Binder mutations at the surface of a DUF600 family protein

The target is a DUF600 family protein from Alphaproteobacteria.

Target sequence: MTFDKVRADALIVEIGRMIAADPSYVSRDWIGAALVIEVAPRRRMYGFVYLADGDWEAETPGDFEIIEKAETLSDIMAVEDKRWTRCLVQLTQPGPELKIQFDYGSEDWNVSPSNHVEMVDKLRP

Starting minibinder sequence: MKLEILIDDGKRIILDVSDDIDKDFEKFLEVLENGGDNEPYDFIKVSPLTDVSADIKAKSKDGDIKKIHLKWGDDIQ

Here is the predicted structure of the unmutated complex.
């Protein structure tokens, strides 16, 4: 059993476009972005932008629809009882180029007060 | 340790919490998401997040949005 790859790919592209067009990002001279989107059991989003001067800021899109679309993507990609619960979306200028990775339970993408600076480097595209 | 909670309606709440900020943060998010006696806010985004503070924007299923600032410290009044 497989999933609808055409529909999933279209949704991935749409998620990337929504992130890149978000007002939180377009006002900055960003060269990279990383966004962790959790869709189950809870719906949470954490992220970073990487600036042309080498600095970074903790930043997420203002649009909650991105989480909803990621949840739909997880539903589309679910095969039998195997589904991912988190994804990592990374954007790199110019383009921007989009990379997405999915966590079926083995990734260590938790972002917390104590580790947030470490995660800036770990998640850098 | 103290947790200061600032809500966008102007409310300010100060609680005694554990010294484990990661657990305090996770517990706060879970309470917000589960709702308790209130409407659950089950869409969460966090930005910025530091070792002693967090800015949270949360949305309920009915579309209600809250902005919450968390700050941890021993000397909050």

All structures and binding outcomes here are computer predictions rather than measurements.

The first mutant has serine in place of Val46, a residue of binder strand 3 that pairs its backbone with the target's Met45 and rests against the target's Tyr46. Predicted binding seems far weaker than for the parent, meaning the best design so far. No reliable bound structure emerges. A small polar side chain probably covers the aromatic ring poorly.

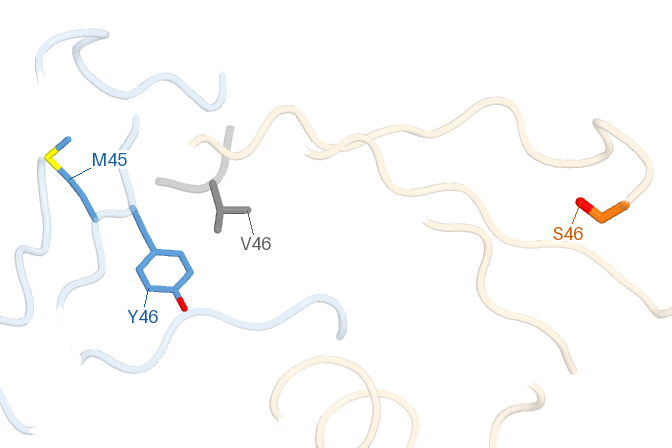
Serine in place of Val46, overlaid on the parent's pose near target Met45 and Tyr46, with the old side chain gray, the new one orange and target residues blue. Only one of the repeated predictions is pictured each time, with dashes for its possible hydrogen bonds; some don't hold up in repeat predictions, and the text doesn't count them.

Next come tryptophan in place of Lys45, leucine in place of Thr50 and leucine in place of Lys59. Lys45 contacts target Met45, Gly62 and Phe64 and hydrogen-bonds to target Thr60. Thr50 grazes target Pro113 and His116, while Lys59 lies against target Phe64. Once these mutations are introduced, the binder is predicted to become much weaker. Its placement is uncertain. Tryptophan may be too bulky, but no single mutation can be blamed.

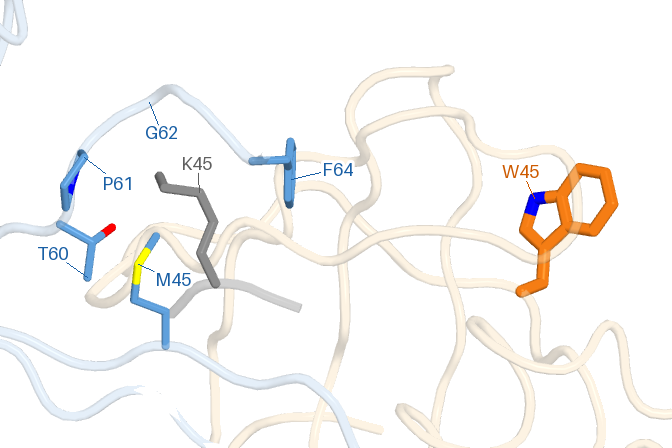
Tryptophan in place of Lys45, overlaid on the parent's pose near target Met45, Thr60 and Phe64.

On binder helix 1, tyrosine in place of Glu26 replaces a salt-bridge partner of the target's Arg44. Engineered into the parent, the mutation roughly preserves predicted binding. The tyrosine meets target Ser112 and hydrogen-bonds to the backbone of target Val111, while binder Asn34 gains a hydrogen bond to target Arg42. These gains may offset the lost charge pair. The parent stays.

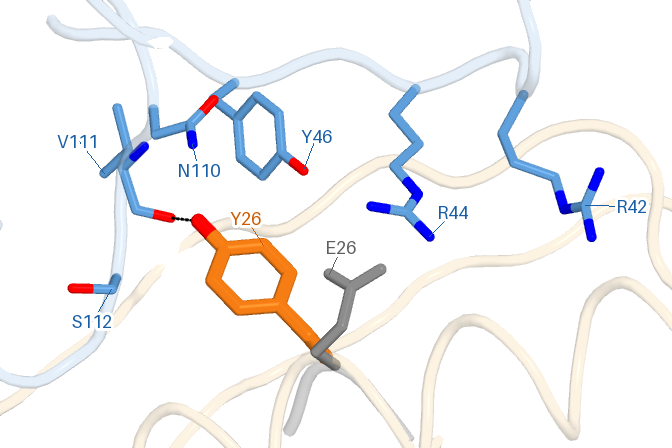
Tyrosine in place of Glu26, with target Arg44, Val111 and Ser112.

Tryptophan in place of Phe25 enlarges a helix 1 ring that rests on the target's Pro113. Against the parent, this mutant likely loses on predicted binding. The proline contact survives, and binder Pro48 and Trp72 gain contacts, but binder Ser47 loses its hydrogen bonds to target Ala58 and Glu59, and binder Leu49 leaves target Val111. The larger ring may disturb the seating of strand 3.

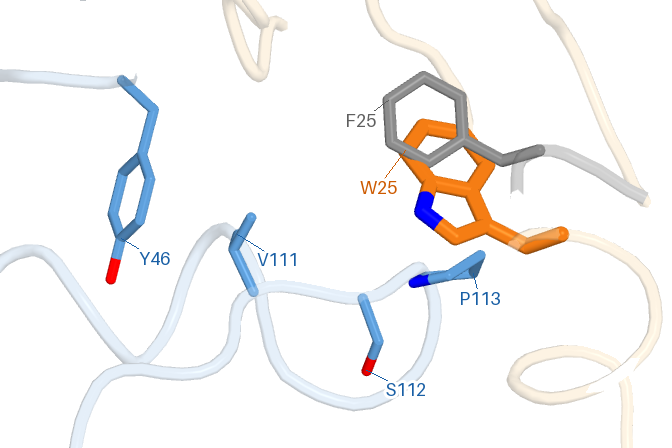
Tryptophan in place of Phe25, with target Val111 and Pro113.

Another mutant combines glutamine in place of Asp22, isoleucine in place of Glu33 and glutamate in place of Lys59. On the target, Asp22 hydrogen-bonds to Ser112 and Ser114, Glu33 touches Arg42 and forms a salt bridge with Arg44, and Lys59 contacts Phe64. Judged against the parent, the combination confers greatly diminished binding in the prediction. No dependable pose results. Disrupting polar anchors on helix 1 is a plausible cause, though the effects cannot be separated.

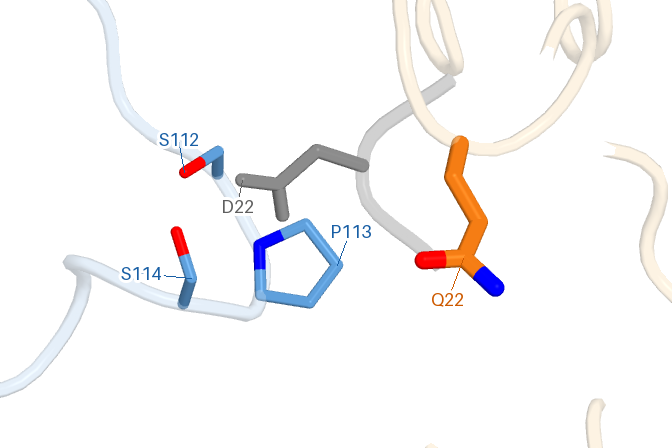
Glutamine in place of Asp22, overlaid on the parent's pose near target Ser112 and Ser114.

Glutamate in place of Val46 brings a charge to the strand position beside the target's Met45 and Tyr46. The computed affinity, set against the parent, comes out far behind. The complex has no convincing arrangement. Together with serine, this suggests that the site needs a nonpolar side chain, perhaps also one that favors a strand.

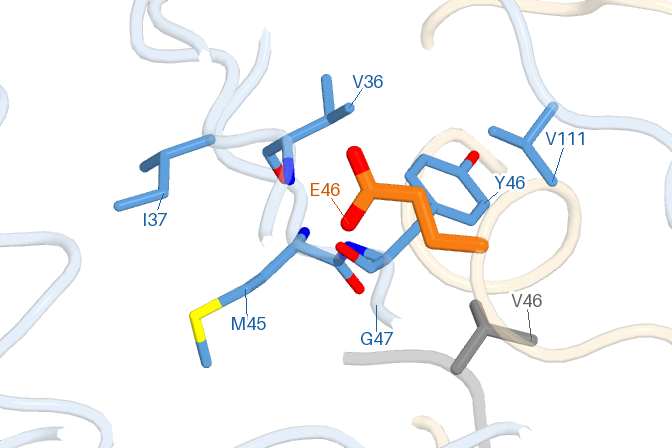
Glutamate in place of Val46, overlaid on the parent's pose near target Met45 and Tyr46.

Further along strand 3 comes valine in place of Pro48, which only brushes the target's Ala58. Predicted binding seems stronger than for the parent. Valine settles against target Val111, Ser112, Pro113 and His116, and binder Ile65 reaches target Phe64. Binder Ser47 trades its hydrogen bonds for simple contact with target Ala58, and binder Leu49 leaves target Val111. Valine suits a strand better than proline does, and probably fills this patch better. The mutant becomes the parent.

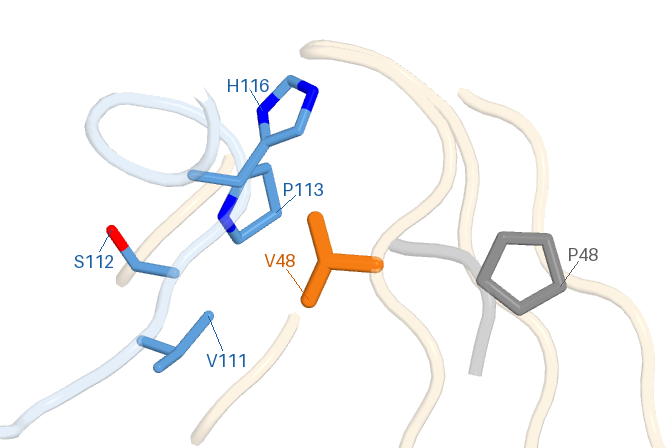
Valine in place of Pro48, with the old binder overlaid on the new pose near target Val111, Ser112, Pro113 and His116.

Glutamate in place of Asp51 lengthens a binder loop residue at the fringe of target Pro113 and His116. With it introduced, the binder is predicted to be neither tighter nor weaker. Glutamate is just as peripheral and carries the same charge, which probably explains the tie. Asp51 stays.

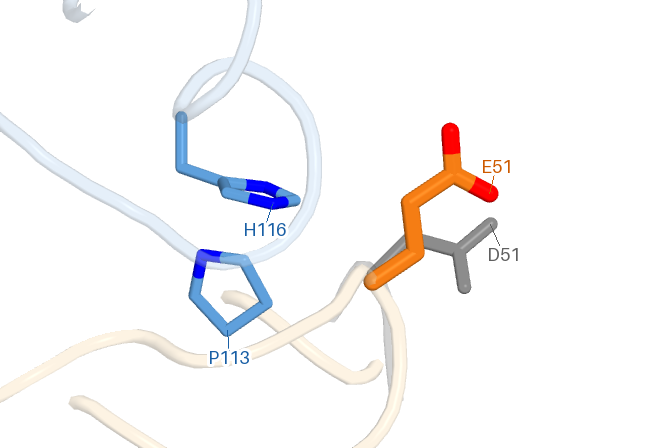
Glutamate in place of Asp51, with target Pro113 and His116.

Glutamine in place of Phe43 changes a strand 3 residue lying against the target's Arg43, Phe64 and Glu68. Built into the parent, the mutation is predicted to tighten binding. Glutamine keeps these neighbors and adds a hydrogen bond to target Glu68. This partly charged patch seems to suit a side chain with both a hydrocarbon stem and a polar tip. The mutation is carried forward.

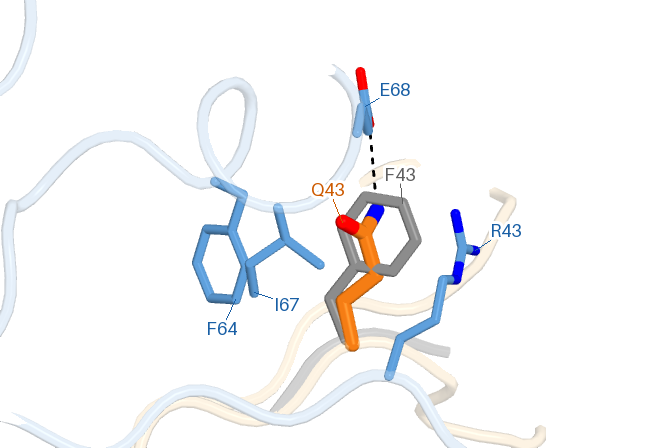
Glutamine in place of Phe43, with target Arg43, Phe64 and Glu68.

Alanine in place of Lys45 shortens a side chain that now contacts target Met45, Thr60 and Phe64 and hydrogen-bonds to the backbone of target Pro61 and Gly62. Against the parent, this mutant likely loses heavily on predicted binding. No trustworthy pose is found. A methyl group cannot supply those hydrogen bonds, which may matter in this background.

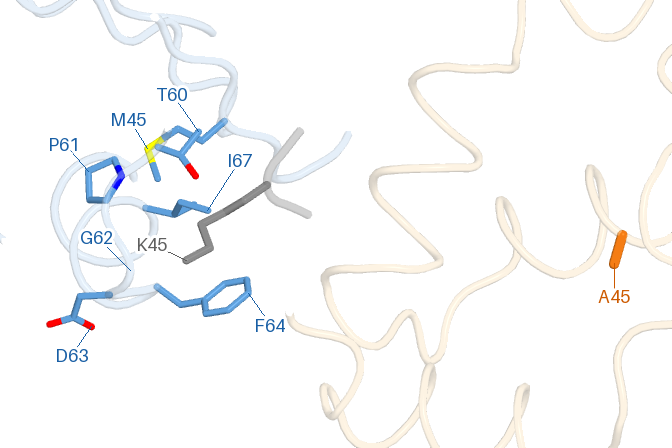
Alanine in place of Lys45, overlaid on the parent's pose near target Thr60, Pro61, Gly62 and Phe64.

The next mutant again has alanine in place of Lys45, now with isoleucine in place of Val46 and isoleucine in place of Lys66. Lys45 reaches the target loop around Thr60, Val46 lies by target Met45 and Tyr46, and Lys66, on strand 5, has no lasting target contact. Judged against the parent, the set confers improved predicted binding. Ala45 touches target Thr60 and Phe64, Ile46 adds contact with target Arg44, and Ile66 makes no steady contact. Binder Ile65 leaves target Phe64, but binder Lys57 now hydrogen-bonds to target Thr60 and Pro61, possibly taking over from Lys45. The effect of alanine evidently depends on context. All three mutations enter the parent.

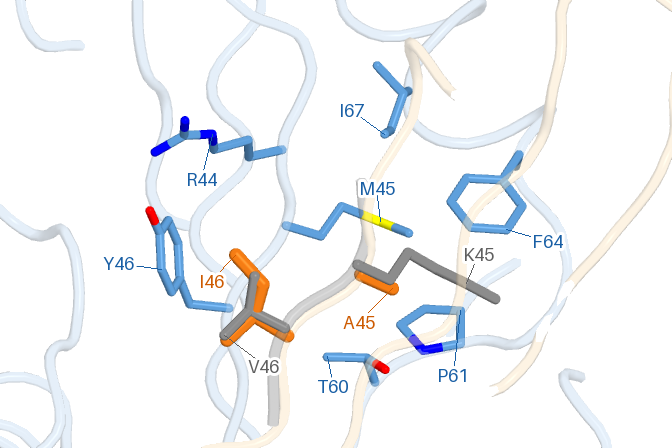
Alanine in place of Lys45 and isoleucine in place of Val46, with target Arg44, Tyr46, Thr60 and Phe64.

Tyrosine in place of Ile21 alters another helix 1 contact with the target's Pro113. The computed affinity, set against the parent, comes out behind. Tyrosine still touches the proline, and binder Leu49 gains contacts nearby. However, binder Ala45 and Val48 lose contact with target Thr60 and His116 respectively, and binder Lys57 loses its bond to the backbone of target Thr60. As at position 25, added bulk may shift the binder.

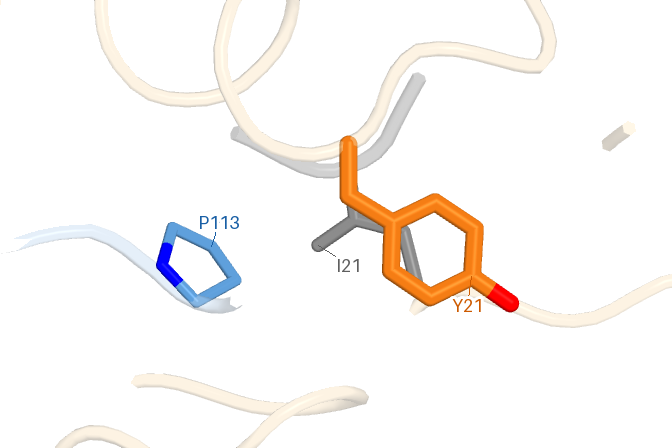
Tyrosine in place of Ile21, with target Pro113.

Lysine in place of Gln43 replaces the residue that hydrogen-bonds to target Glu68 and touches target Arg43 and Phe64. Predicted binding seems level with the parent. Lysine keeps these neighbors and forms a salt bridge with target Glu68, so either polar partner appears adequate. Gln43 remains.

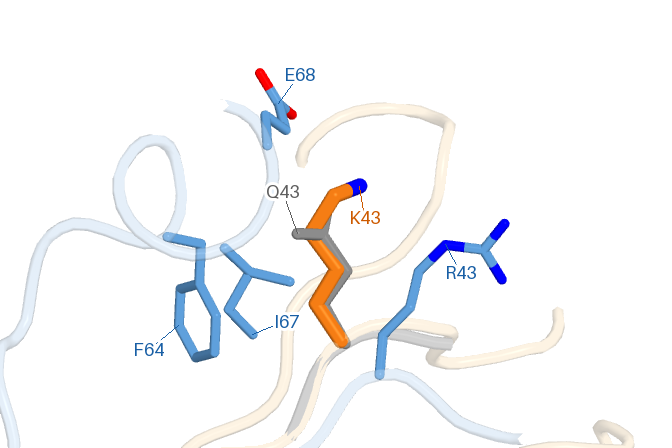
Lysine in place of Gln43, with target Arg43, Phe64 and Glu68.

Aspartate in place of Glu33 shortens the helix 1 acid that touches target Arg42 and pairs with target Arg44. Once it is introduced, the binder becomes weaker in the prediction. Aspartate loses the salt bridge and scarcely reaches target Arg42. Binder Leu49 gains contacts, while binder Ile46, Val48 and Lys57 each lose some. The charge is unchanged, so reach is probably what matters.

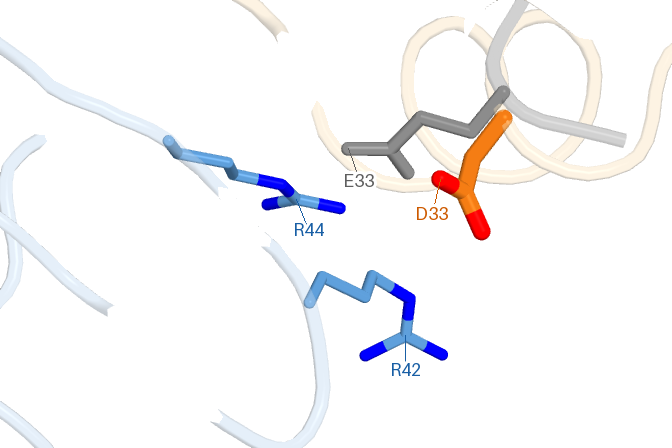
Aspartate in place of Glu33, with target Arg42 and Arg44.

Valine in place of Ile46 restores the original residue where isoleucine contacts target Arg44 and Tyr46 and pairs with target Met45. Engineered into the parent, it preserves predicted binding. Only the arginine contact goes, and it appears dispensable. This mutant differs from the earlier lone alanine mutant only by Ile66, which points to that residue as the reason Ala45 is tolerated, although its contacts do not explain how. The parent keeps Ile46.

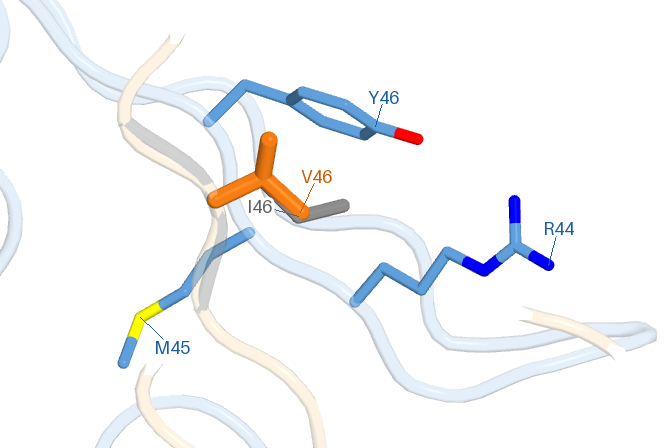
Valine in place of Ile46, with target Arg44, Met45 and Tyr46.

Glutamine in place of Leu49 changes a strand 3 residue that now only skims target Trp56, Ala58 and His116. Against the parent, it likely ties on predicted binding. Glutamine is equally marginal, suggesting that the position now contributes little. Leu49 is retained.

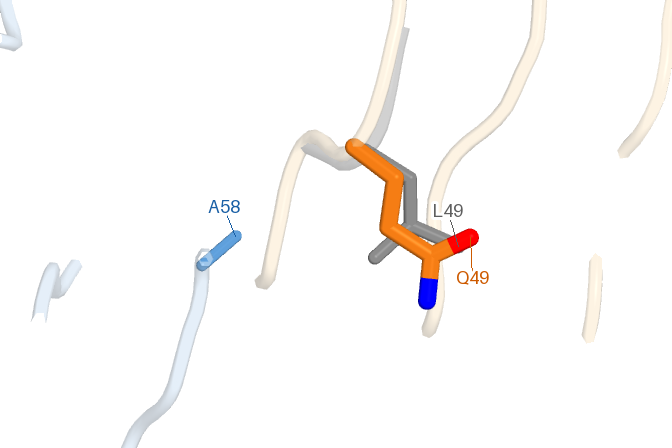
Glutamine in place of Leu49, with target Ala58.

Isoleucine in place of Leu29, glutamine in place of Glu30 and alanine in place of Asp51 come together. Leu29 rests on target Arg44, Glu30 grazes it, and Asp51 borders target Pro113 and His116. Judged against the parent, the trio confers sharply diminished predicted binding. The binder finds no well-defined position. Altered packing and less negative charge near the arginine could contribute, but no mutation is isolated.

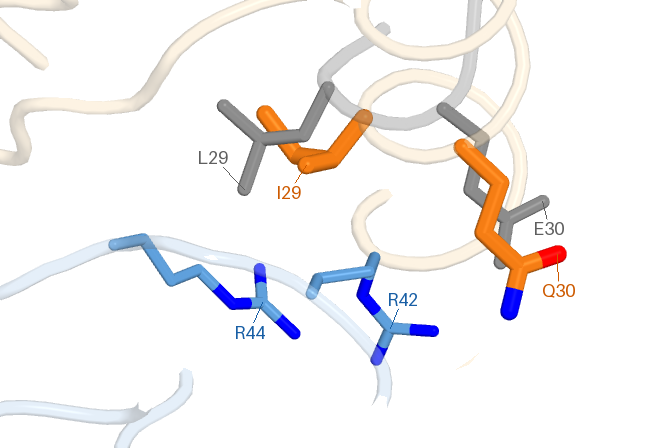
Isoleucine in place of Leu29 and glutamine in place of Glu30, overlaid on the parent's pose near target Arg42 and Arg44.

Valine in place of Ile44 trims a strand 3 residue whose backbone hydrogen-bonds to target Arg43 and Met45. The computed affinity, set against the parent, comes out even. The pairing persists, and binder Ile65 regains contact with target Phe64. Both side chains favor strands, probably enough for a position that works through its backbone. Ile44 stays.

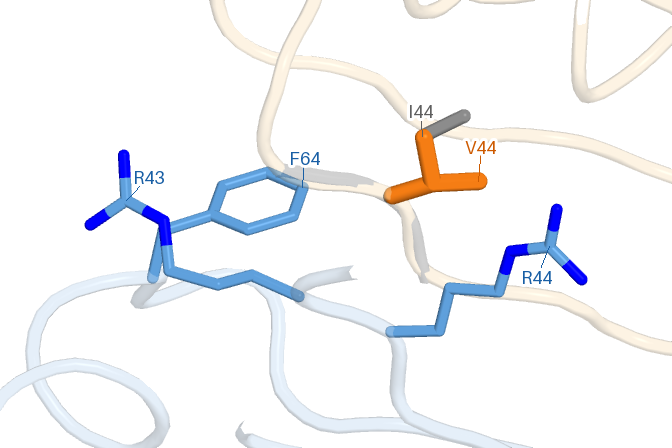
Valine in place of Ile44, with target Arg43, Arg44 and Phe64.

Arginine in place of Ile46 puts a long, positive side chain at the position contacting target Arg44, Met45 and Tyr46. Predicted binding seems far weaker than for the parent. The binder adopts a different pose, in which Arg46 has no stable target contact. Repulsion from target Arg44 may contribute, but the serine and glutamate results suggest a broader need for a branched, nonpolar residue.

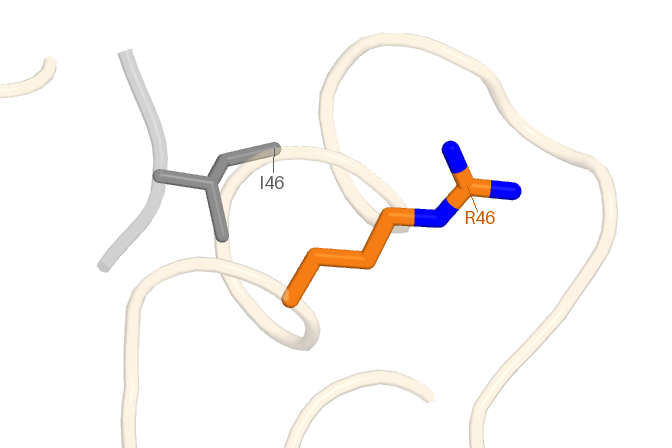
Arginine in place of Ile46, with the old binder overlaid on the new pose and no target residue near enough to draw.

The best design overall carries Gln43, Ala45, Ile46, Val48 and Ile66. It is predicted to bind far better than the starting design, with a confidently modelled interface.

Final sequence: MKLEILIDDGKRIILDVSDDIDKDFEKFLEVLENGGDNEPYDQIAISVLTDVSADIKAKSKDGDIIKIHLKWGDDIQ

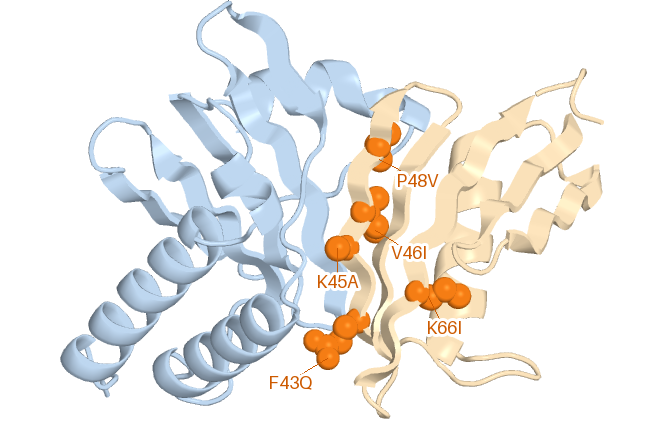
The final complex, with the target pale blue, the binder pale orange and side chains that differ from the start as orange spheres.

The predictions favor a binder strand that pairs through positions 44 and 46 with the target's Arg43 and Met45. Binder position 46 wants valine or isoleucine against target Tyr46, and position 48 does well with valine against the target patch from Val111 to His116. Glutamine or lysine at binder position 43 suits target Glu68. Alanine at 45 is favored only alongside Ile66, in a design where binder Lys57 bonds to the target loop around Thr60.

On helix 1, the predictions favor keeping Ile21 and Phe25 against target Pro113, and Glu33 within reach of target Arg44. Binder Asp22 and Leu29 also contact the target, though neither is tested alone. Positions 26, 49 and 51 tolerate the single mutations tried. The changes to avoid are polar or charged residues at 46, bulkier rings at 21 and 25, a shorter acid at 33, and alanine in place of Lys45 on its own.